# Substitutions in an antibody Fv modelled against the FtsQ POTRA domain

A phenylalanine on a loop is the lone aromatic residue in a site made largely of arginines and aliphatic side chains. The site lies on the POTRA domain of the cell division protein FtsQ from Xanthomonas campestris pv. campestris. All structures and effects on binding described here are computed rather than measured, and may be mistaken.

Target sequence: WPLARLRVSGDFKRVPAEELRAVVLPYARSGFFAVKLQDAQDAIARLPWVESAQVRKRWPDVLEVHVVEH

Starting Fv: VH: QVHLVQSGAEVKEPGSSVTVSCKASGGSSSNLDISWVRQAPGQGLEWMGGISSVLRTITSAQRFQGRVTFTADESTTTVYMDLSSLRSDDTAVYYCARHMGIYIIYLDGAAPTSMDSWGQGTLVTVSS VL: EIVMTQSPATLSLSSGERATLSCRASRSIITALAWYQQKPGQAPRLLIYDASDRATGFSARFAGSGSGTEFTLTISSLQSEDSAIYYCQQDDYYLPLTFGQGTKVEIK

The two are predicted to dock like this:
């Protein structure tokens, strides 16, 4: 079941959508049931502007990400 | 706790233009993700378009393209809607509304979500 | 454009009754649906977002449900302050954003 949407929350000045998409897309290709959430969370957390990230999935096609910026 | 304050009511002649301002203040007011929604007397809500400073996009509904322009002044946290070639059926209350800090990123684009803060509305009356 | 159709147009109920408002999308919007409450002379107020998440300041008497094309707003025990027009709105990325025509809730 494909993941089609990345839902991002936080208090943003600007959302680097292309950067987030590029990091998340390899994990999203696994589909809703196979996606490795901890690996996706770790990849997002490695972004220089990210202090922390929390990743969950929401049926049927959403990967939810809450981001705390530095 | 963002507060949106709009400019005052206007009475306009057909064929003229109007500019409605929307100033954001209070809370975390640095982003200007603002949509414009109008409501003719006794009618429902109609989205006109808006600006997302966070996503760096400007959109307008097709029926207003060519007549509406949205601009933002980040130094004053104010957004403007300019509507030209006014006609009597443009008589309405014009609302600005700020989108939530939740964004949906698709494979080919991104959008803000629902509007959680609304201005008080600006009545624009176009004489017949 | 996604057409949002609300029913009924008017719902007249007594205080304490359960109100059920329906909203139908012309194609699947998954859960990209908001509900707004608008009282006479006031701006709309966000009530529900993402189909079922309640906005700050509304009691648990308000509940949103549904996905795909069929959505429901339920008010579990009507109170006099709930008299208003309720609009559903799709906010799926595929613009333009569109509103339903509204359901007027009246307390007898």
């Amino acid at each position: 079941w494909p993941l089609a949407r990345l839902r991002v929350s936080g208090d943003f000045k600007r959302v680097p959508a292309e950067e987030l998409r590029a990091v998340v897309l390899p994990y999203a290709r696994s589909g809703f049931f196979a996606v490795k959430l901890q690996d996706a969370q770790d990849a997002i957390a490695r972004l220089p502007w990210v202090e922390s990230a929390q990743v969950r999935k929401r049926w049927p096609d959403v990967l939810e990400v809450h981001v705390v910026e530095h | 706790q963002v507060h949106l304050v709009q400019s005052g009511a206007e009475v306009k002649e057909p064929g003229s233009s109007v500019t409605v301002s929307c100033k954001a203040s209070g809370g975390s007011s640095s982003n200007l993700d603002i949509s414009w929604v109008r409501q003719a007397p006794g009618q429902g809500l109609e989205w006109m378009g808006g600006i997302s400073s966070v996503l760096r996009t400007i959109t307008s509904a097709q029926r207003f393209q060519g007549r509406v322009t949205f601009t933002a002044d980040e130094s004053t946290t104010t957004v403007y809607m300019d509507l030209s070639s006014l006609r009597s059926d443009d008589t309405a209350v014009y609302y600005c509304a700020r989108h939530m800090g939740i964004y949906i990123i698709y494979l080919d684009g991104a959008a803000p979500t629902s509007m959680d803060s609304w201005g008080q509305g600006t009545l624009v009356t176009v004489s017949s | 454009e996604i057409v949002m159709t609300q029913s009924p147009a008017t719902l007249s109920l007594s205080s304490g009754e359960r109100a059920t408002l329906s909203c139908r999308a012309s194609r699947s919007i998954i859960t990209a649906l908001a509900w707004y409450q608008q009282k006479p002379g006031q701006a709309p107020r966000l009530l529900i977002y993402d189909a079922s998440d309640r906005a700050t300041g509304f009691s648990a008497r308000f509940a949103g449900s549904g996905s795909g094309t069929e959505f429901t707003l339920t008010i579990s025990s009507l109170q006099s302050e709930d008299s208003a027009i309720y609009y559903c709105q799709q906010d799926d990325y595929y613009l333009p954003l569109t509103f339903g025509q509204g359901t007027k809730v009246e307390i007898k």

Binder residues carry H: for the heavy chain or L: for the light chain, and target residues have no prefix. Numbering is sequential along each chain and follows no antibody scheme.

In the starting model, CDR-H3 pairs with the target strand through backbone hydrogen bonds to Leu6 and Val8. CDR-H2 meets the loop from Phe12 to Val15, and the light chain faces Arg5, Arg7 and Arg58. Each round modifies the running best and is compared with it.

## Round 1: threonine in place of H:Ile104

Predicted affinity increases with threonine at this CDR-H3 position. Isoleucine lies against Arg5 and Arg7, whereas threonine keeps the Arg5 contact and hydrogen bonds to Arg7. A small polar side chain probably suits these charged neighbours better. The substitution is carried forward.

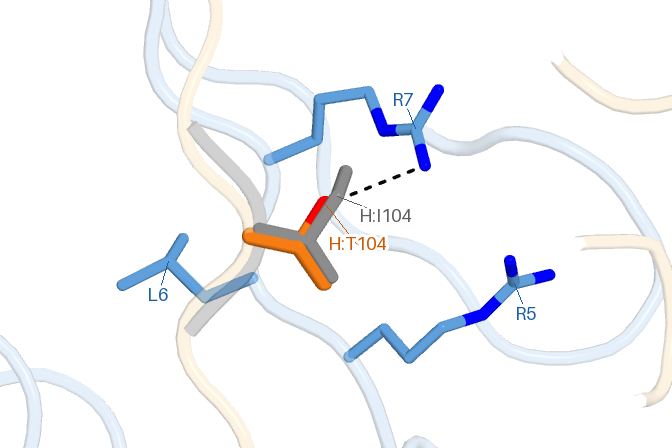
Threonine (orange) in place of H:Ile104 (gray), with target residues Arg5, Leu6 and Arg7 in blue. Here and below, any dashes link polar atoms that lie close in one sampled model; the text follows the consensus of the predictions, so the two can differ.

## Round 2: tryptophan in place of H:Leu107 and H:Ala110

Introducing both tryptophans is expected to hurt binding. H:Trp107 reaches Leu25 and Ala28 and hydrogen bonds to the Leu3 backbone, but the bond from the H:Leu107 backbone to Arg21 disappears. H:Trp110 rests on Ala17, which alanine only grazes. The added contacts may not repay the loss at Arg21, although neither substitution is tested alone. Both are dropped.

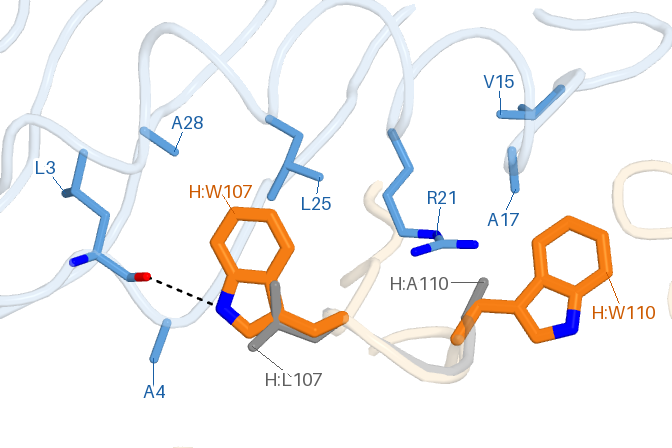
Tryptophan in place of H:Leu107 and H:Ala110, with target residues including Leu3, Ala17, Arg21 and Leu25.

## Round 3: tyrosine in place of H:Arg56

Tyrosine at this CDR-H2 position leaves predicted affinity about the same. It preserves the contact with Arg14 while removing a nearby like charge, and the L:Asp50 backbone gains a hydrogen bond to Arg58. The contacts do not explain why no benefit follows. The running best keeps arginine.

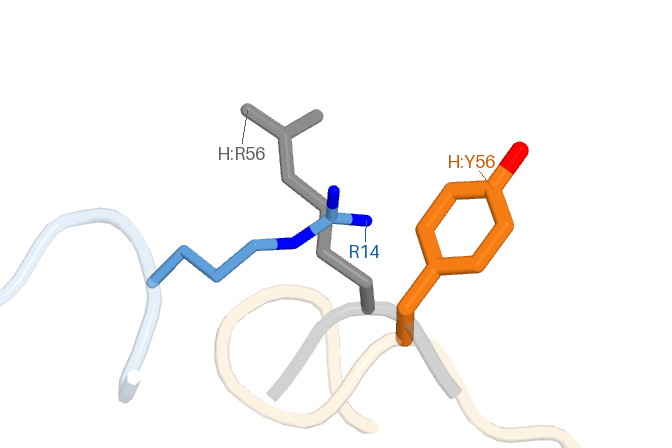
Tyrosine in place of H:Arg56, beside the target's Arg14.

## Round 4: valine in place of H:Leu55 and H:Ile105

With both valines, predicted affinity decreases sharply, and the Fv cannot be placed reliably on the target. In the running best, H:Leu55 only brushes Val15, while H:Ile105 sits among Leu6, Ala17, Leu20 and Arg21. Shortening the more engaged isoleucine is the likelier cause, but the pair does not establish this. Neither is kept.

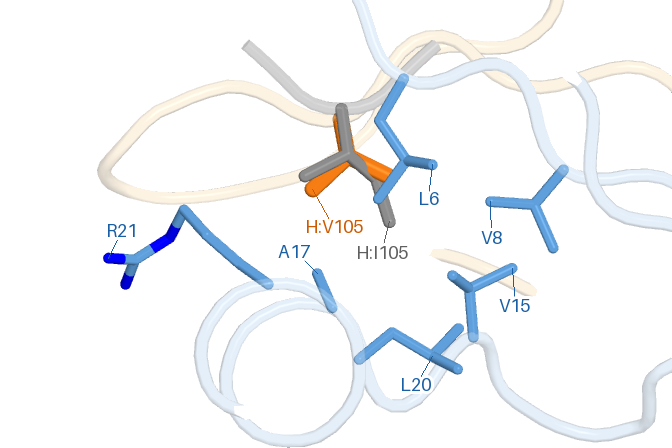
Valine in place of H:Ile105, with the target's Leu6, Ala17, Leu20 and Arg21.

## Round 5: leucine in place of H:Ile105

Leucine here is expected to hurt and is not retained. The backbone bond to Leu6 and the contacts with Leu6 and Ala17 survive, but those with Leu20 and Arg21 are lost. Because the two side chains are isomers, the result suggests that branching matters in this space between strand and helix.

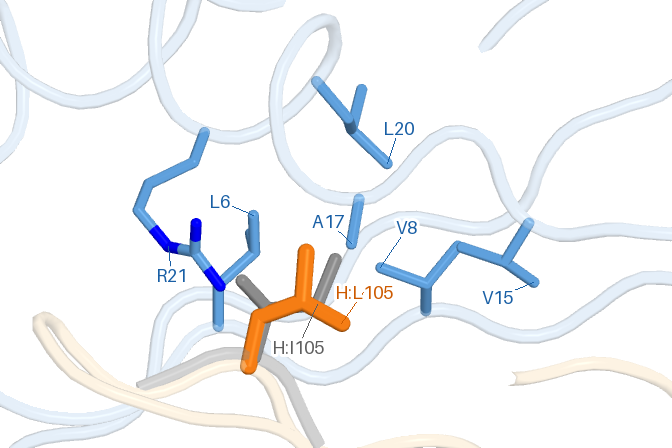
Leucine in place of H:Ile105, shown with Leu6, Ala17, Leu20 and Arg21.

## Round 6: glutamine in place of H:Arg56 and valine in place of H:Tyr103

Together, glutamine and valine are expected to help, and both enter the running best. H:Gln56 stays against Arg14 without a repelling charge. H:Val103 keeps the backbone bond to Val8 and the contact with Val15, and its side chain meets Val8 instead of Phe12. Valine's preference for strand geometry may contribute. Round 3 hints that removing the charge is insufficient, but neither substitution can be credited separately.

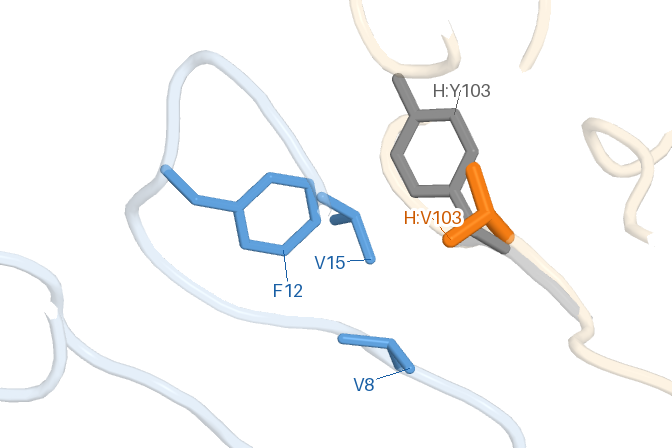
Valine in place of H:Tyr103, near Val8, Phe12 and Val15.

## Round 7: isoleucine in place of H:Gly101

A large decrease in predicted affinity follows the change to isoleucine. Glycine lightly touches Val8, Ser9, Gly10 and Phe12, while isoleucine retains only a marginal contact with Phe12. Such faint contacts explain little, though the loop may need glycine's small size or backbone freedom. Glycine stays.

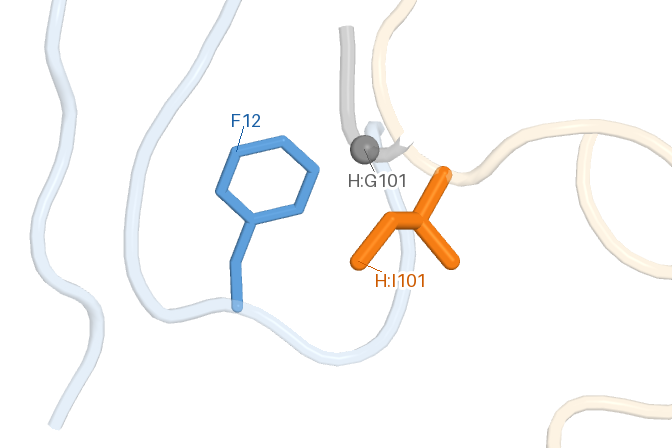
Isoleucine in place of H:Gly101, next to Phe12.

## Round 8: proline in place of H:Val54 and asparagine in place of H:Asp108

This pair is expected to hurt greatly and is discarded. H:Val54 contacts Phe12, Arg14 and Val15 and bonds to the Val15 backbone, whereas H:Asp108 only skims Arg21. Neither replacement holds a stable contact. The Fv shifts, gaining contacts at Arg7 and Leu3 but losing others, including that of H:Gln56 with Arg14. Proline lacks an amide hydrogen and restricts the backbone, so it plausibly disrupts the pairing with Val15, though asparagine may contribute.

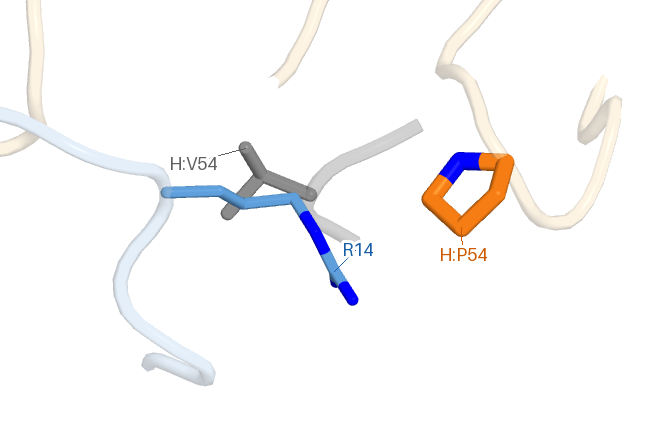
Proline in place of H:Val54, with Arg14 drawn and the previous binder superposed on the new pose.

## Round 9: glycine in place of H:Ile105

Predicted affinity decreases steeply with glycine. Isoleucine bonds to the Leu6 backbone and nestles among Leu6, Val8, Ala17, Leu20 and Arg21, while glycine scarcely reaches Ala4 and Arg21. The strand pairing slips by a residue, so that H:Ile102 now bonds to Val8 and H:Thr104 to Leu6. The isoleucine side chain thus appears to hold CDR-H3 in register, and it remains in the running best.

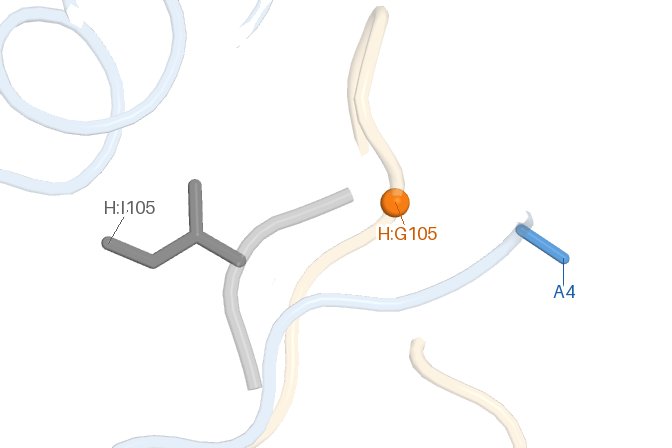
Glycine in place of H:Ile105, with Ala4 drawn and the previous binder overlaid on the new pose.

## Round 10: tryptophan in place of H:Asn31 and tyrosine in place of H:Ile105

The two aromatic substitutions are expected to hurt severely, and they yield no dependable model of the complex. Beforehand, H:Asn31 in CDR-H1 makes only glancing contact with Phe12 and Lys13. Tyrosine may be too large for the space that H:Ile105 fills between Leu6 and the helix, but an effect of tryptophan cannot be excluded. Both are set aside.

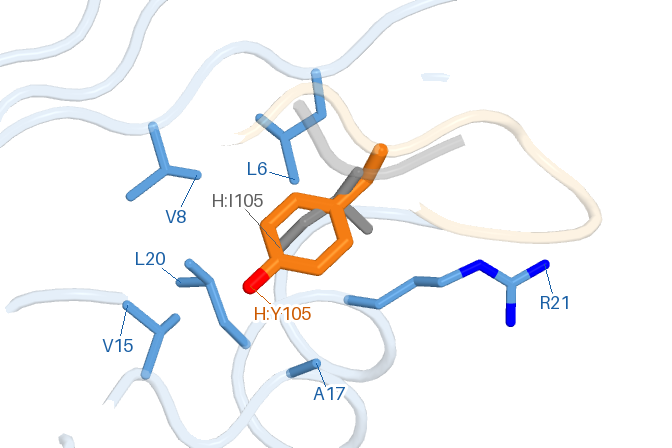
Tyrosine in place of H:Ile105, with Leu6, Val8, Ala17, Leu20 and Arg21.

## Round 11: isoleucine in place of H:Val54

Isoleucine increases predicted affinity and joins the running best. Like valine, it lies against Phe12, Arg14 and Val15 and bonds to the Val15 backbone. The unchanged partners leave the gain unexplained, although the extra carbon may fill the space against this loop more snugly.

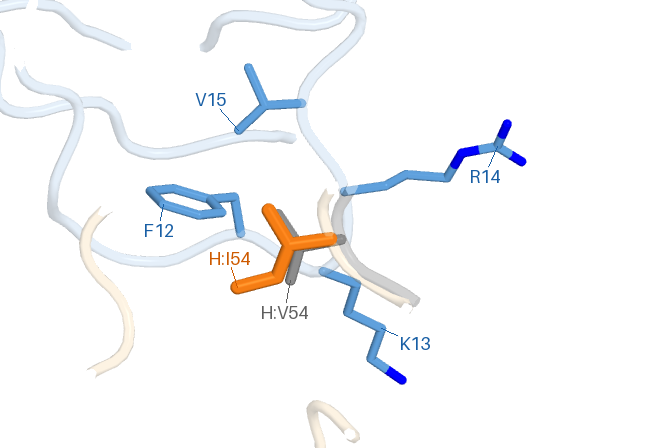
Isoleucine in place of H:Val54, alongside Phe12, Lys13, Arg14 and Val15.

## Round 12: alanine in place of L:Asp53

Alanine at this CDR-L2 position greatly decreases predicted affinity. Aspartate forms a salt bridge with Arg58, and alanine makes no lasting contact with the target. The charge pair therefore seems important, and aspartate is retained.

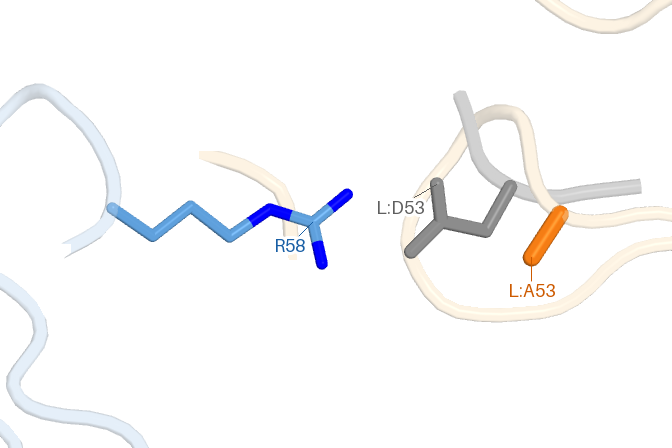
Alanine in place of L:Asp53, shown with Arg58.

## Round 13: phenylalanine in place of H:Val103

Phenylalanine is expected to hurt substantially and is not adopted. It keeps valine's backbone bond and contacts with Val8 and Val15, and it also reaches Phe12. However, H:Ile54 loses its own contact with Phe12. The ring may compete with CDR-H2 for the same surface, so that a local gain disturbs a neighbouring loop.

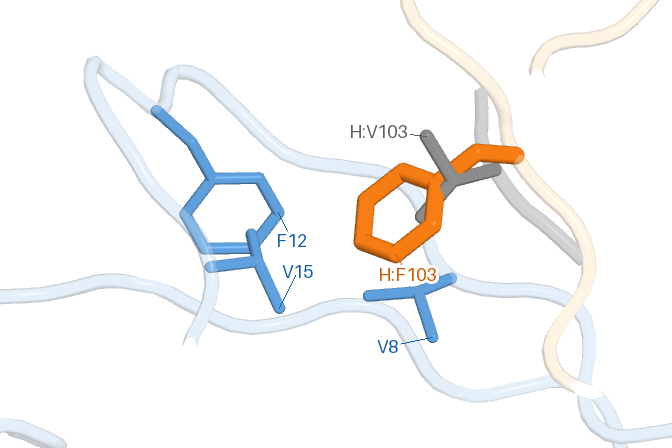
Phenylalanine in place of H:Val103, with Val8, Phe12 and Val15.

## Round 14: phenylalanine in place of H:Val103 and leucine in place of H:Ile105

Combining phenylalanine and leucine decreases predicted affinity sharply. Both backbone bonds persist, and H:Phe103 again reaches Phe12. This time H:Leu105 keeps Leu6, Leu20 and Arg21 but loses Ala17, and H:Ile54 parts from Arg14. Each substitution is unfavorable alone in an earlier round, and neither appears to rescue the other. The running best is unchanged.

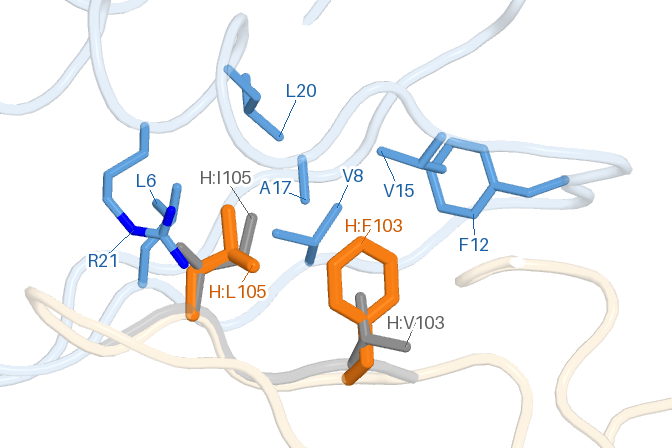
Phenylalanine in place of H:Val103 and leucine in place of H:Ile105, with Leu6, Val8, Phe12, Ala17 and Leu20.

## Round 15: glutamate in place of L:Asp50 and tyrosine in place of L:Asp53

These light-chain substitutions are expected to hurt and are not kept. L:Asp50 forms salt bridges with Arg5, Arg7 and Arg58, whereas glutamate pairs only with Arg5. L:Tyr53 leans on Arg58 without a salt bridge, and L:Ile30 loses contact with Arg5. A weakened charge network is the likely cause, though the share of each substitution is unknown.

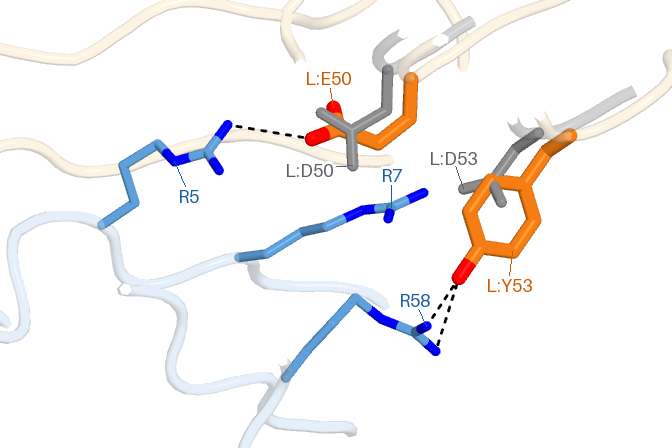
Glutamate in place of L:Asp50 and tyrosine in place of L:Asp53, with Arg5, Arg7 and Arg58.

## The final design

The overall best is the design from round 11, carrying H:Ile54, H:Gln56, H:Val103 and H:Thr104. Its predicted affinity is far higher than that of the starting Fv, and its interface is modelled with moderate confidence.

Final Fv: VH: QVHLVQSGAEVKEPGSSVTVSCKASGGSSSNLDISWVRQAPGQGLEWMGGISSILQTITSAQRFQGRVTFTADESTTTVYMDLSSLRSDDTAVYYCARHMGIVTIYLDGAAPTSMDSWGQGTLVTVSS VL: EIVMTQSPATLSLSSGERATLSCRASRSIITALAWYQQKPGQAPRLLIYDASDRATGFSARFAGSGSGTEFTLTISSLQSEDSAIYYCQQDDYYLPLTFGQGTKVEIK

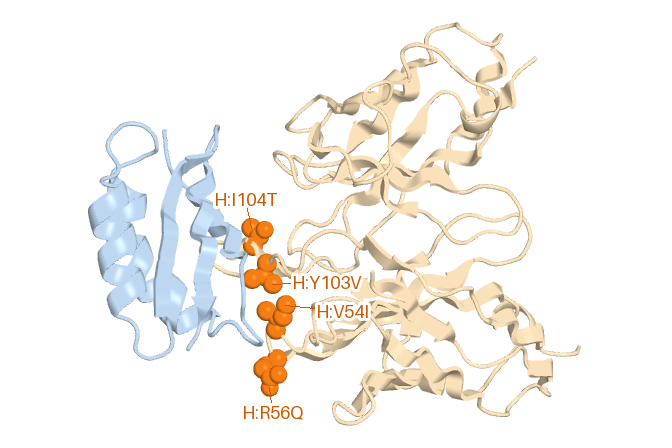
The final complex, with the target in pale blue, the binder in pale orange and the side chains that differ from the start as orange spheres.

## What this target wants from a binder

The predictions favor a CDR-H3 that pairs its backbone with Leu6 and Val8 and offers further backbone hydrogen bonds to Arg21. Isoleucine at H:105 appears to anchor this pairing, and every variant lacking it fares worse. Beside it, the models prefer compact valine at H:103, glycine at H:101 and small, polar threonine at H:104, although the threonine's bond to Arg7 is absent from the final model.

At the Phe12 loop, they favor a branched hydrophobic residue at H:54, isoleucine over valine, with its backbone bonded to Val15. Neutral glutamine at H:56 is compatible with Arg14, but its separate benefit is untested. Aspartates at L:50 and L:53 complement the cluster of Arg5, Arg7 and Arg58.

The predictions argue against reshaping H:105, adding bulk at H:101, placing an aromatic ring at H:103 or removing the charge at L:53. On the weaker evidence of paired substitutions, they also disfavor proline at H:54, glutamate at L:50 and tryptophans at H:107 and H:110.